Client: What is the target, and where does the binder sit on it?

Consultant: It is a transcriptional repressor from an Armatimonadota bacterium. The site centres on one helix, with nearby loops and the start of the chain around it. All structures and binding outcomes here are predicted from modelled complexes, not measured.

Client: The target sequence is MRNTRQRQVVLDIVRNTSTHPTADWVYEQARQVIPNISLGTVYRLLNRLHEEGLVAQLEVGSRKARFDGNPGDHQHIVCEKCGRIADVPDVIDALATQRIEQTTGFRVSTHRVEWFGVCPECQAQSNRK

The starting minibinder, 63 residues long, is QVDYDYIGRIFNYYFSRLDRLPRRERERRVRRVVRYLRRELRRRGLYEAFQFLDDYADSSRND

Computed backbone of the complex, before any changes:
Amino acid sequence: MRNTRQRQVVLDIVRNTSTHPTADWVYEQARQVIPNISLGTVYRLLNRLHEEGLVAQLEVGSRKARFDGNPGDHQHIVCEKCGRIADVPDVIDALATQRIEQTTGFRVSTHRVEWFGVCPECQAQSNRK
Amino acid sequence: QVDYDYIGRIFNYYFSRLDRLPRRERERRVRRVVRYLRRELRRRGLYEAFQFLDDYADSSRND
């Protein structure tokens, strides 16, 4: 697959932020570099980068899709107030897996965990009341 | 309002299958996919998504 300027710009944008942006946010950043880039192009590039394993796509309930430029085996926490997403290391260990097998009788093949809470920025707003 | 995340996933289903084809065959099949998807958008009254579809399809020509 050929590496285009548009593709590289989009990939760099997603890789250089830890905020897990939406496609709309990536589009607004990409327009700063490539003024005539379209939203359709940005969506196509993000979907393609995701299929190639260079970008992860995160879905949280009915909210907009979010993108992670550091695809890997880790978990996420979502702020219930503002929707901000942060990375969490996988904290599920063999003992937790064993306890699930003991209580259910299932053989566990994998797990997926999503965390919800309140980000530091939203905590600071709440503390100012 | 138009849900471009959802529509983009539908488009990706059809367009990703074409990315491995030789350029001439890919262009022919892209035109068929665009015609089909435009008809589906029209049937659903999603006219503002026509430009999104056209832009989505045209990005494959920059590869």

How do they meet?

Consultant: The binder's first and third helices face the target's helix, which runs through Leu39, Gly40, Tyr43, Arg44, Asn47, Arg48 and Glu51. Each mutant is built on and compared with the template, meaning the best design so far.

Client: Does changing the binder's tyrosine 4 to glutamate, aspartate 19 to glycine and asparagine 62 to arginine leave binding intact?

Consultant: No, predicted binding falls sharply, with no reliable placement of the binder. In the template's first helix, Tyr4 rests against the target's Leu39 and Tyr43, and Asp19 forms salt bridges with its Arg44 and Arg48. Losing either could matter. The binder's Asn62 has no steady contact.

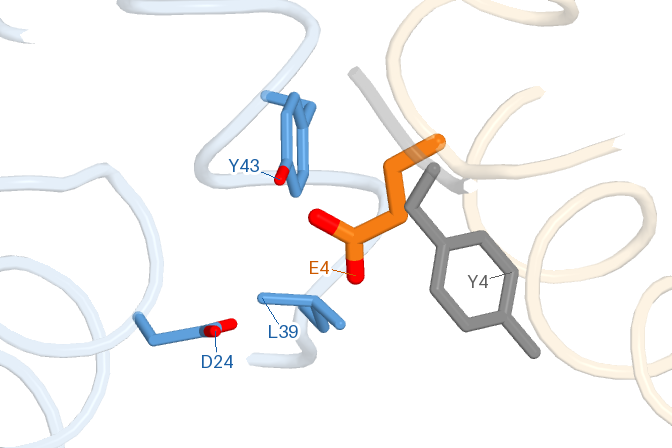
Tyrosine 4 to glutamate, overlaid on the template's pose near the target's Leu39 and Tyr43, with the old side chain gray, the new one orange and target residues blue. These views use one predicted model apiece and draw its polar contacts as dashes; only those that persist from model to model count as bonds in the text.

Client: Is binding preserved, improved or reduced after glycine 8 to leucine and phenylalanine 52 to leucine?

Consultant: Greatly reduced in the prediction, which yields no trustworthy complex. The binder's Gly8 lies close enough for its backbone to hydrogen-bond to the target's Asn47, so leucine may crowd it. Phe52, in the third helix, covers the target's Leu39, Gly40 and Tyr43, perhaps better than leucine can.

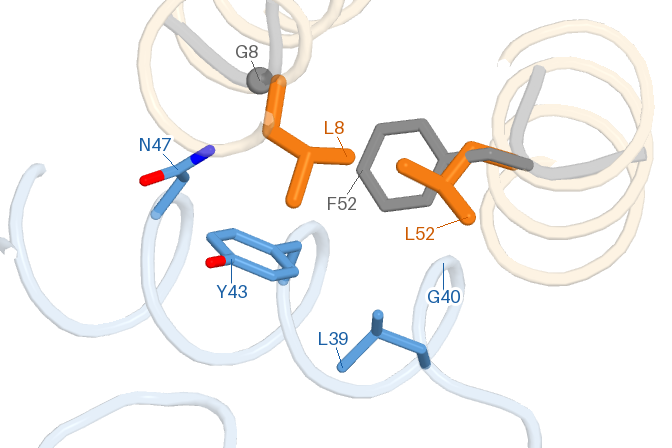
Glycine 8 and phenylalanine 52 to leucine, overlaid near the target's Gly40, Tyr43 and Asn47.

Client: Assess whether glycine 8 to serine and asparagine 12 to alanine damage binding.

Consultant: They don't; predicted binding improves, and this mutant becomes the template. Ser8 leans on the target's Tyr43. Ala12 still meets the target's Asn47, though the hydrogen bond to Glu51 goes. The binder's Tyr56 also reaches the target's Gly40, while Asp19 releases Arg44. Small side chains may let the helices sit snugly.

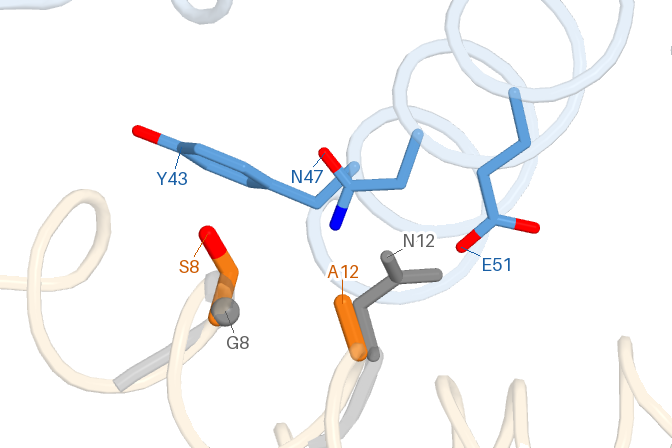
Glycine 8 to serine and asparagine 12 to alanine, with the target's Tyr43, Asn47 and Glu51.

Client: Could serine 16 to lysine, phenylalanine 52 to tyrosine and tyrosine 56 to leucine weaken the interaction?

Consultant: Yes, probably severely; the binder's position becomes uncertain. Its Tyr56 lies across the target's Gly40, Tyr43 and Arg44 and hydrogen-bonds to Asn47, which a leucine side chain cannot do. Tyr52 adds a hydroxyl at a largely nonpolar contact. Ser16 only grazes the target's Glu51.

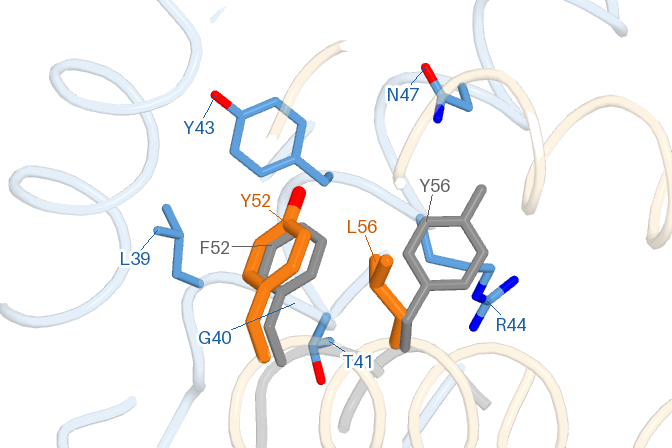
Phenylalanine 52 to tyrosine and tyrosine 56 to leucine, overlaid near the target's Gly40, Tyr43 and Asn47.

Client: Does binding survive isoleucine 7 to leucine, serine 8 to glycine and alanine 12 to aspartate?

Consultant: No, it is predicted to be badly impaired, with no dependable arrangement. The binder's Ile7 has no steady contact, and Gly8 merely restores the starting residue. That makes Asp12 the likeliest suspect, since it brings negative charge near the target's Glu51.

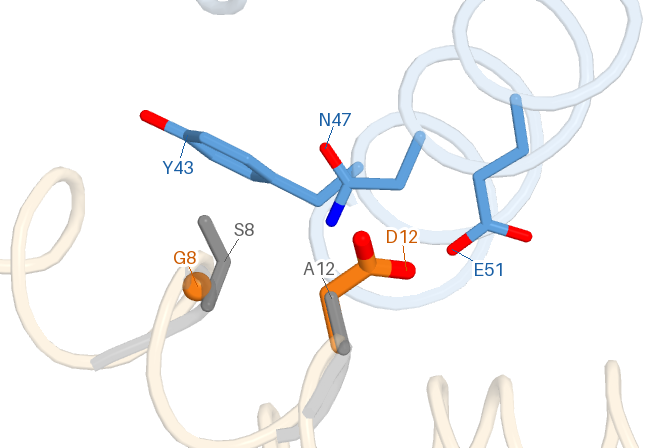
Serine 8 to glycine and alanine 12 to aspartate, overlaid near the target's Tyr43, Asn47 and Glu51.

Client: Is binding preserved, improved or reduced with serine 16 to arginine, serine 59 to aspartate and serine 60 to tyrosine?

Consultant: Preserved, by prediction, so the template stays. Arg16 settles against the target's Glu51. Late in the third helix, Asp59 and Tyr60 both touch the target's Arg44, but Ser59's hydrogen bonds to it and contact with Thr41 disappear. Gains and losses may cancel.

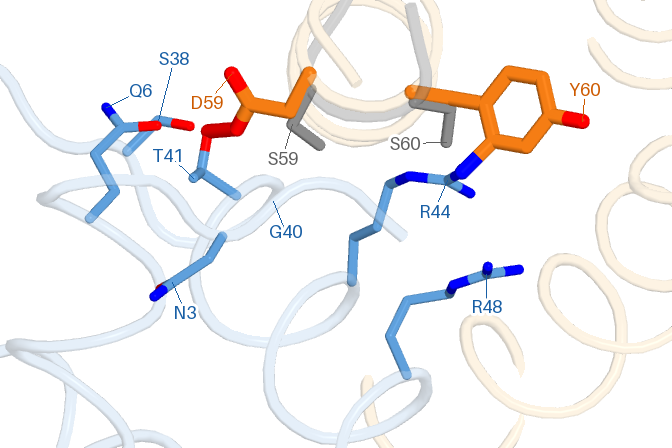
Serine 59 to aspartate and serine 60 to tyrosine, with the target's Thr41 and Arg44.

Client: Assess whether tyrosine 4 to arginine and phenylalanine 52 to methionine damage binding.

Consultant: They do; predicted binding suffers heavily, and no convincing complex emerges. Both changes remove rings that cover the target's Leu39 and Tyr43. Flexible chains probably fit this patch less well, though the two effects cannot be separated.

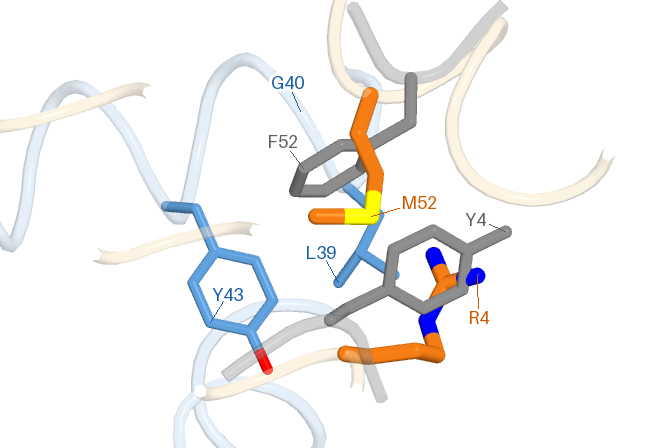
Tyrosine 4 to arginine and phenylalanine 52 to methionine, overlaid near the target's Leu39, Gly40 and Tyr43.

Client: Could aspartate 3 to serine and serine 59 to glutamate weaken the interaction?

Consultant: Yes, they likely weaken it. The binder's loop residue 3 loses a faint contact with the target's Arg63. Glu59 lies against the target's Thr41, Arg44 and Leu45 without serine's hydrogen bonds. Aspartate lacks those too in a mutant that holds steady, so their loss is an incomplete explanation.

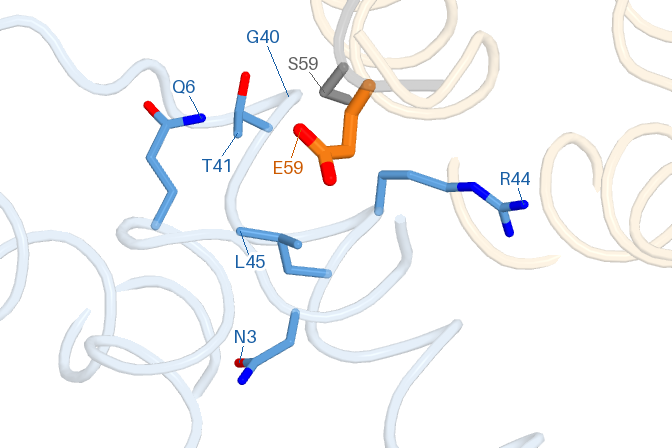
Serine 59 to glutamate, with the target's Thr41, Arg44 and Leu45.

Client: Do aspartate 3 to leucine and aspartate 55 to threonine leave binding intact?

Consultant: No, the predicted loss is large, and the placement is unreliable. The binder's Asp55, in the third helix, sits against the target's Ser38, while Asp3 only brushes its Arg63. Branched threonine may suit the helix poorly, but these modest contacts do not explain so steep a drop.

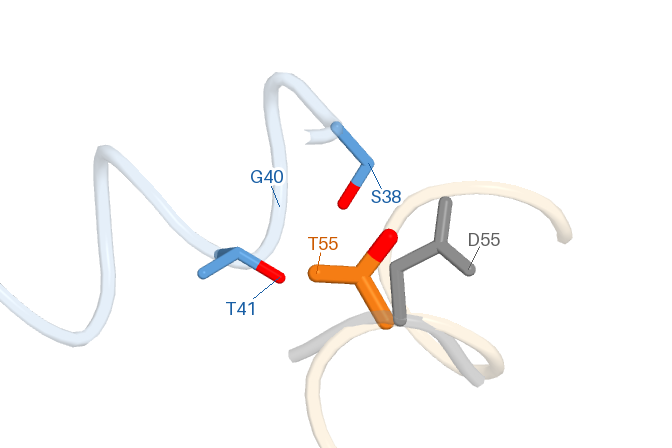
Aspartate 55 to threonine, overlaid near the target's Ser38, Gly40 and Thr41.

Client: Is binding preserved, improved or reduced following serine 59 to asparagine and serine 60 to aspartate?

Consultant: Sharply reduced in the model, which cannot settle the binder in place. Both serines adjoin the target's Arg44, Ser59 through hydrogen bonds and Ser60 only lightly. An acid looks appealing there, so the contacts leave this unexplained. Both new residues are rather poor helix formers, which may contribute.

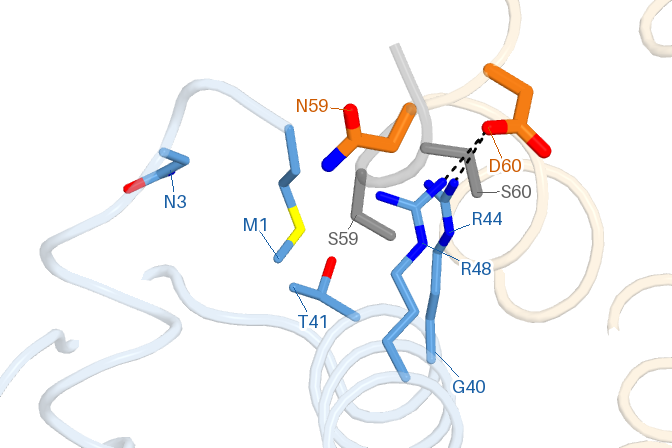
Serine 59 to asparagine and serine 60 to aspartate, overlaid near the target's Thr41 and Arg44.

Client: Assess whether isoleucine 7 to leucine and serine 60 to alanine damage binding.

Consultant: They don't; predicted binding improves, and both changes enter the template. Ala60 rests on the target's Arg44, which serine only skimmed. The binder's Ser59 also nestles against that arginine, and Asp55 reaches the target's Gly40. Leu7 has no steady contact, but both new residues favor helices and may steady the fold.

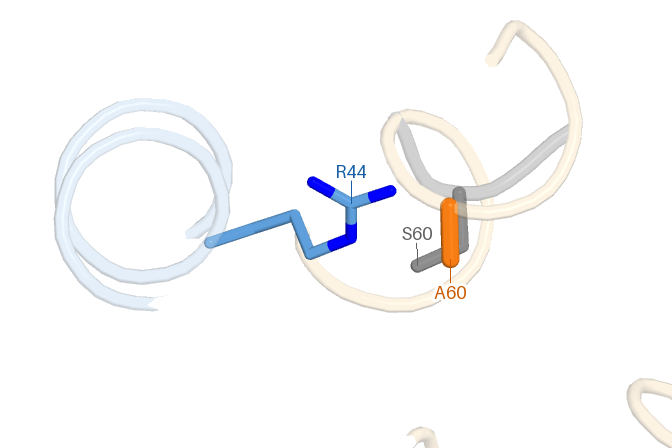
Serine 60 to alanine, with the target's Arg44.

Client: Could alanine 12 to glycine, aspartate 19 to glutamate and asparagine 62 to glutamate weaken the interaction?

Consultant: Unlikely; it should stay similar, and the template stands. Glu19 pairs with the target's Arg44 as well as Arg48, but approaches the like-charged Glu51. Gly12 loosens contact with the target's Asn47, and Ala60 slips off Arg44. Position 62 remains at the fringe of the site.

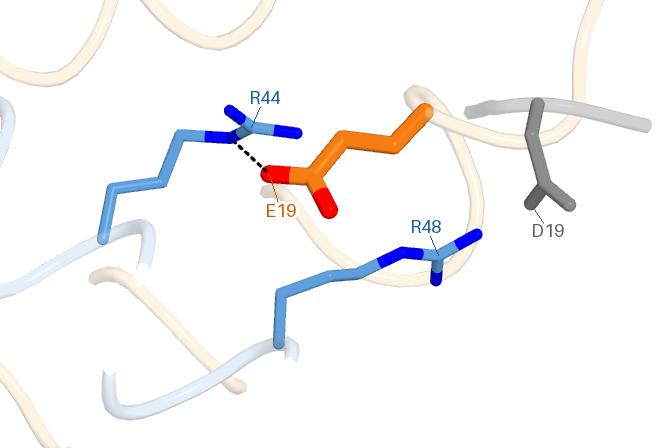
Aspartate 19 to glutamate near the target's Arg44 and Arg48, with the template laid onto the mutant's pose.

Client: Does binding withstand aspartate 5 to tryptophan and aspartate 63 to serine?

Consultant: No, it is predicted to weaken greatly. In the first helix, Trp5 spreads across the target's Tyr43, Leu46, Asn47, Gln57, Ala65 and Phe67, but forfeits aspartate's hydrogen bonds to Tyr43 and the Ala65 backbone. The binder's Tyr56 loses Tyr43 and Asn47, and its terminal residue gives up a salt bridge to the target's Arg44. Broader contact apparently cannot replace these specific interactions.

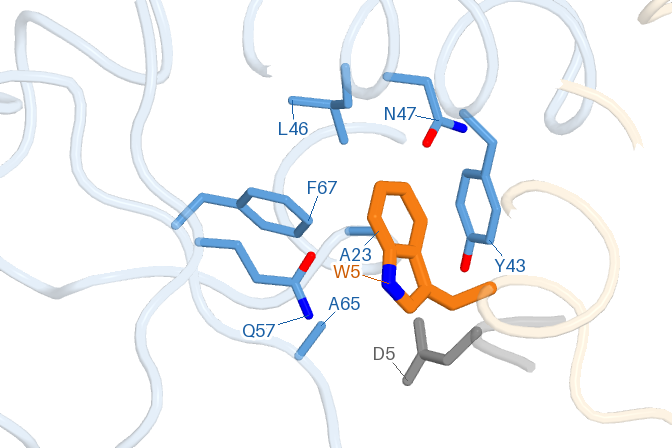
Aspartate 5 to tryptophan, with the target's Tyr43, Leu46, Ala65 and Phe67.

Client: Is binding preserved, improved or reduced after valine 30 to isoleucine, arginine 31 to aspartate and aspartate 63 to glutamate?

Consultant: Improved, in the prediction, making this mutant the template. Asp63 engages the target's Asn3 and Arg44, whereas the longer Glu63 forms salt bridges with both Arg44 and Arg48. The binder's Asp19 also regains Arg44. That extra reach is a plausible cause, although Ile30 and Asp31, in the second helix and without steady target contact, may help indirectly.

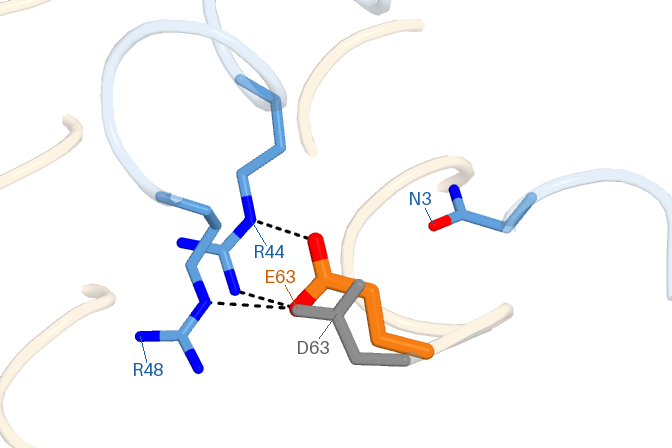
Aspartate 63 to glutamate, with the target's Asn3, Arg44 and Arg48.

Client: Assess whether tyrosine 4 to methionine, phenylalanine 15 to aspartate and tyrosine 56 to tryptophan damage binding.

Consultant: They do, severely in the model, leaving the binder's position in doubt. Met4 removes the ring beside the target's Leu39 and Tyr43. Trp56 is bulkier than tyrosine and lacks its hydroxyl, so it may fit poorly by the target's Asn47. The binder's Phe15, in the first helix, hardly reaches Arg44.

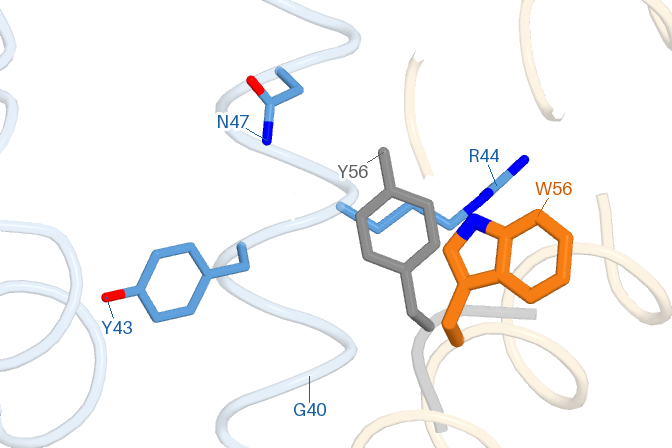
Tyrosine 56 to tryptophan, overlaid near the target's Tyr43, Arg44 and Asn47.

Client: Could serine 8 to asparagine and phenylalanine 15 to glutamate weaken the interaction?

Consultant: Yes, a weaker one is expected. Asn8 keeps contact with the target's Tyr43 and hydrogen-bonds to Asn47, and Glu15 gains a salt bridge to Arg44. However, the binder's Asp19 loses that arginine, Ala12 leaves Asn47, and Arg9 parts from the target's Glu59. The new contacts seem to displace existing ones.

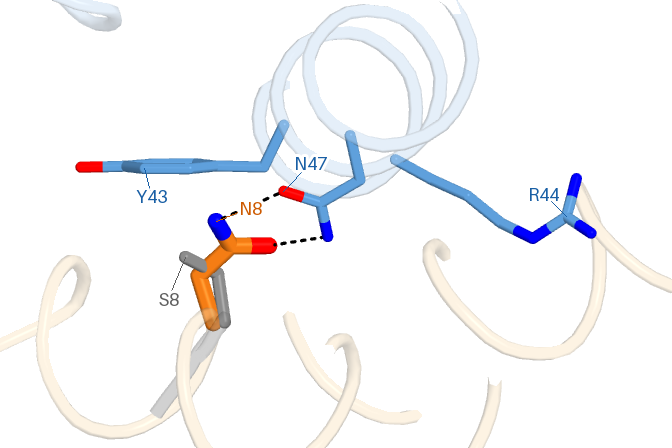
Serine 8 to asparagine, with the target's Tyr43, Arg44 and Asn47.

Client: Do aspartate 5 to leucine and phenylalanine 52 to leucine leave binding intact?

Consultant: No, predicted binding drops steeply, with no credible arrangement. Leucine's side chain cannot make Asp5's hydrogen bonds to the target's Tyr43 and Ala65, and the ring over its Leu39 and Gly40 goes too. Either loss could be responsible.

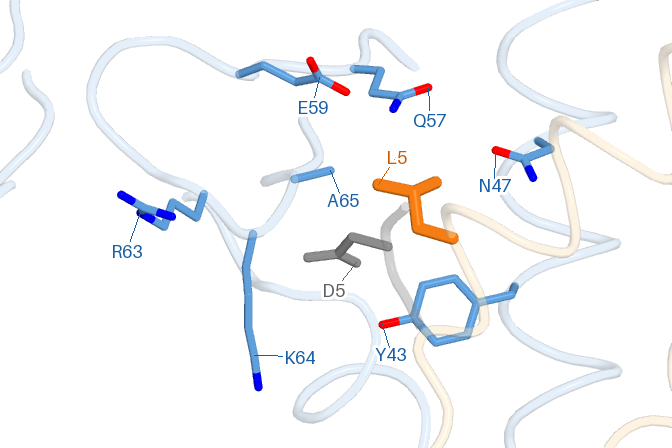
Aspartate 5 to leucine, overlaid near the target's Tyr43, Lys64 and Ala65.

Client: Is binding preserved, improved or reduced following alanine 60 to glycine and glutamate 63 to tryptophan?

Consultant: Reduced, according to the model. Trp63 touches the target's Met1, Arg44, Leu45 and Arg48 but cannot form salt bridges. Gly60 scarcely meets Arg44, and the binder's Ser59 loses its hydrogen bond to the target's Asn3. Added bulk probably does not repay the lost charge pairing and helix stability.

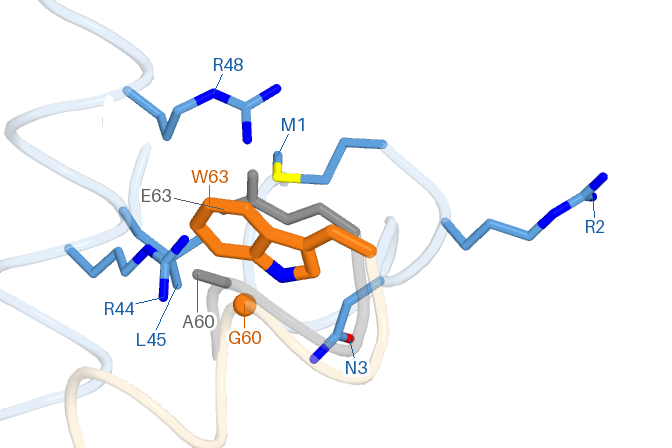
Alanine 60 to glycine and glutamate 63 to tryptophan, with the target's Met1, Arg44 and Arg48.

Client: Which design comes out best?

Consultant: The template that gains Glu63, which reads QVDYDYLSRIFAYYFSRLDRLPRRERERRIDRVVRYLRRELRRRGLYEAFQFLDDYADSARNE

It also carries Leu7, Ser8, Ala12, Ile30, Asp31 and Ala60. It is predicted to bind far better than the starting design, with a confidently modelled interface.

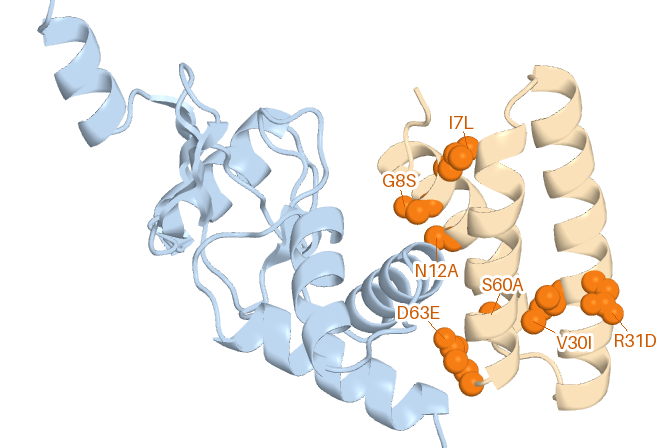
The whole final complex, target pale blue and binder pale orange, with side chains that differ from the start as orange spheres.

Client: What does this target want from a binder?

Consultant: Since every mutant combines changes, single positions are judged by inference. The predictions favor aromatic rings at the binder's Tyr4, Phe52 and Tyr56, covering the target's Leu39, Gly40 and Tyr43, with Tyr56 also hydrogen-bonding to Asn47. They favor Asp5 for its hydrogen bonds to the target's Tyr43 and Ala65, and acids at binder positions 19 and 63 that reach the target's Arg44 and Arg48. Small residues suit the close approaches at binder positions 8, 12, 59 and 60, with Asp55 kept beside the target's Ser38.

They argue against replacing those rings, even with similar residues, against aspartate at binder position 12 near the target's Glu51, and against trading well-placed hydrogen bonds or salt bridges for hydrophobic bulk.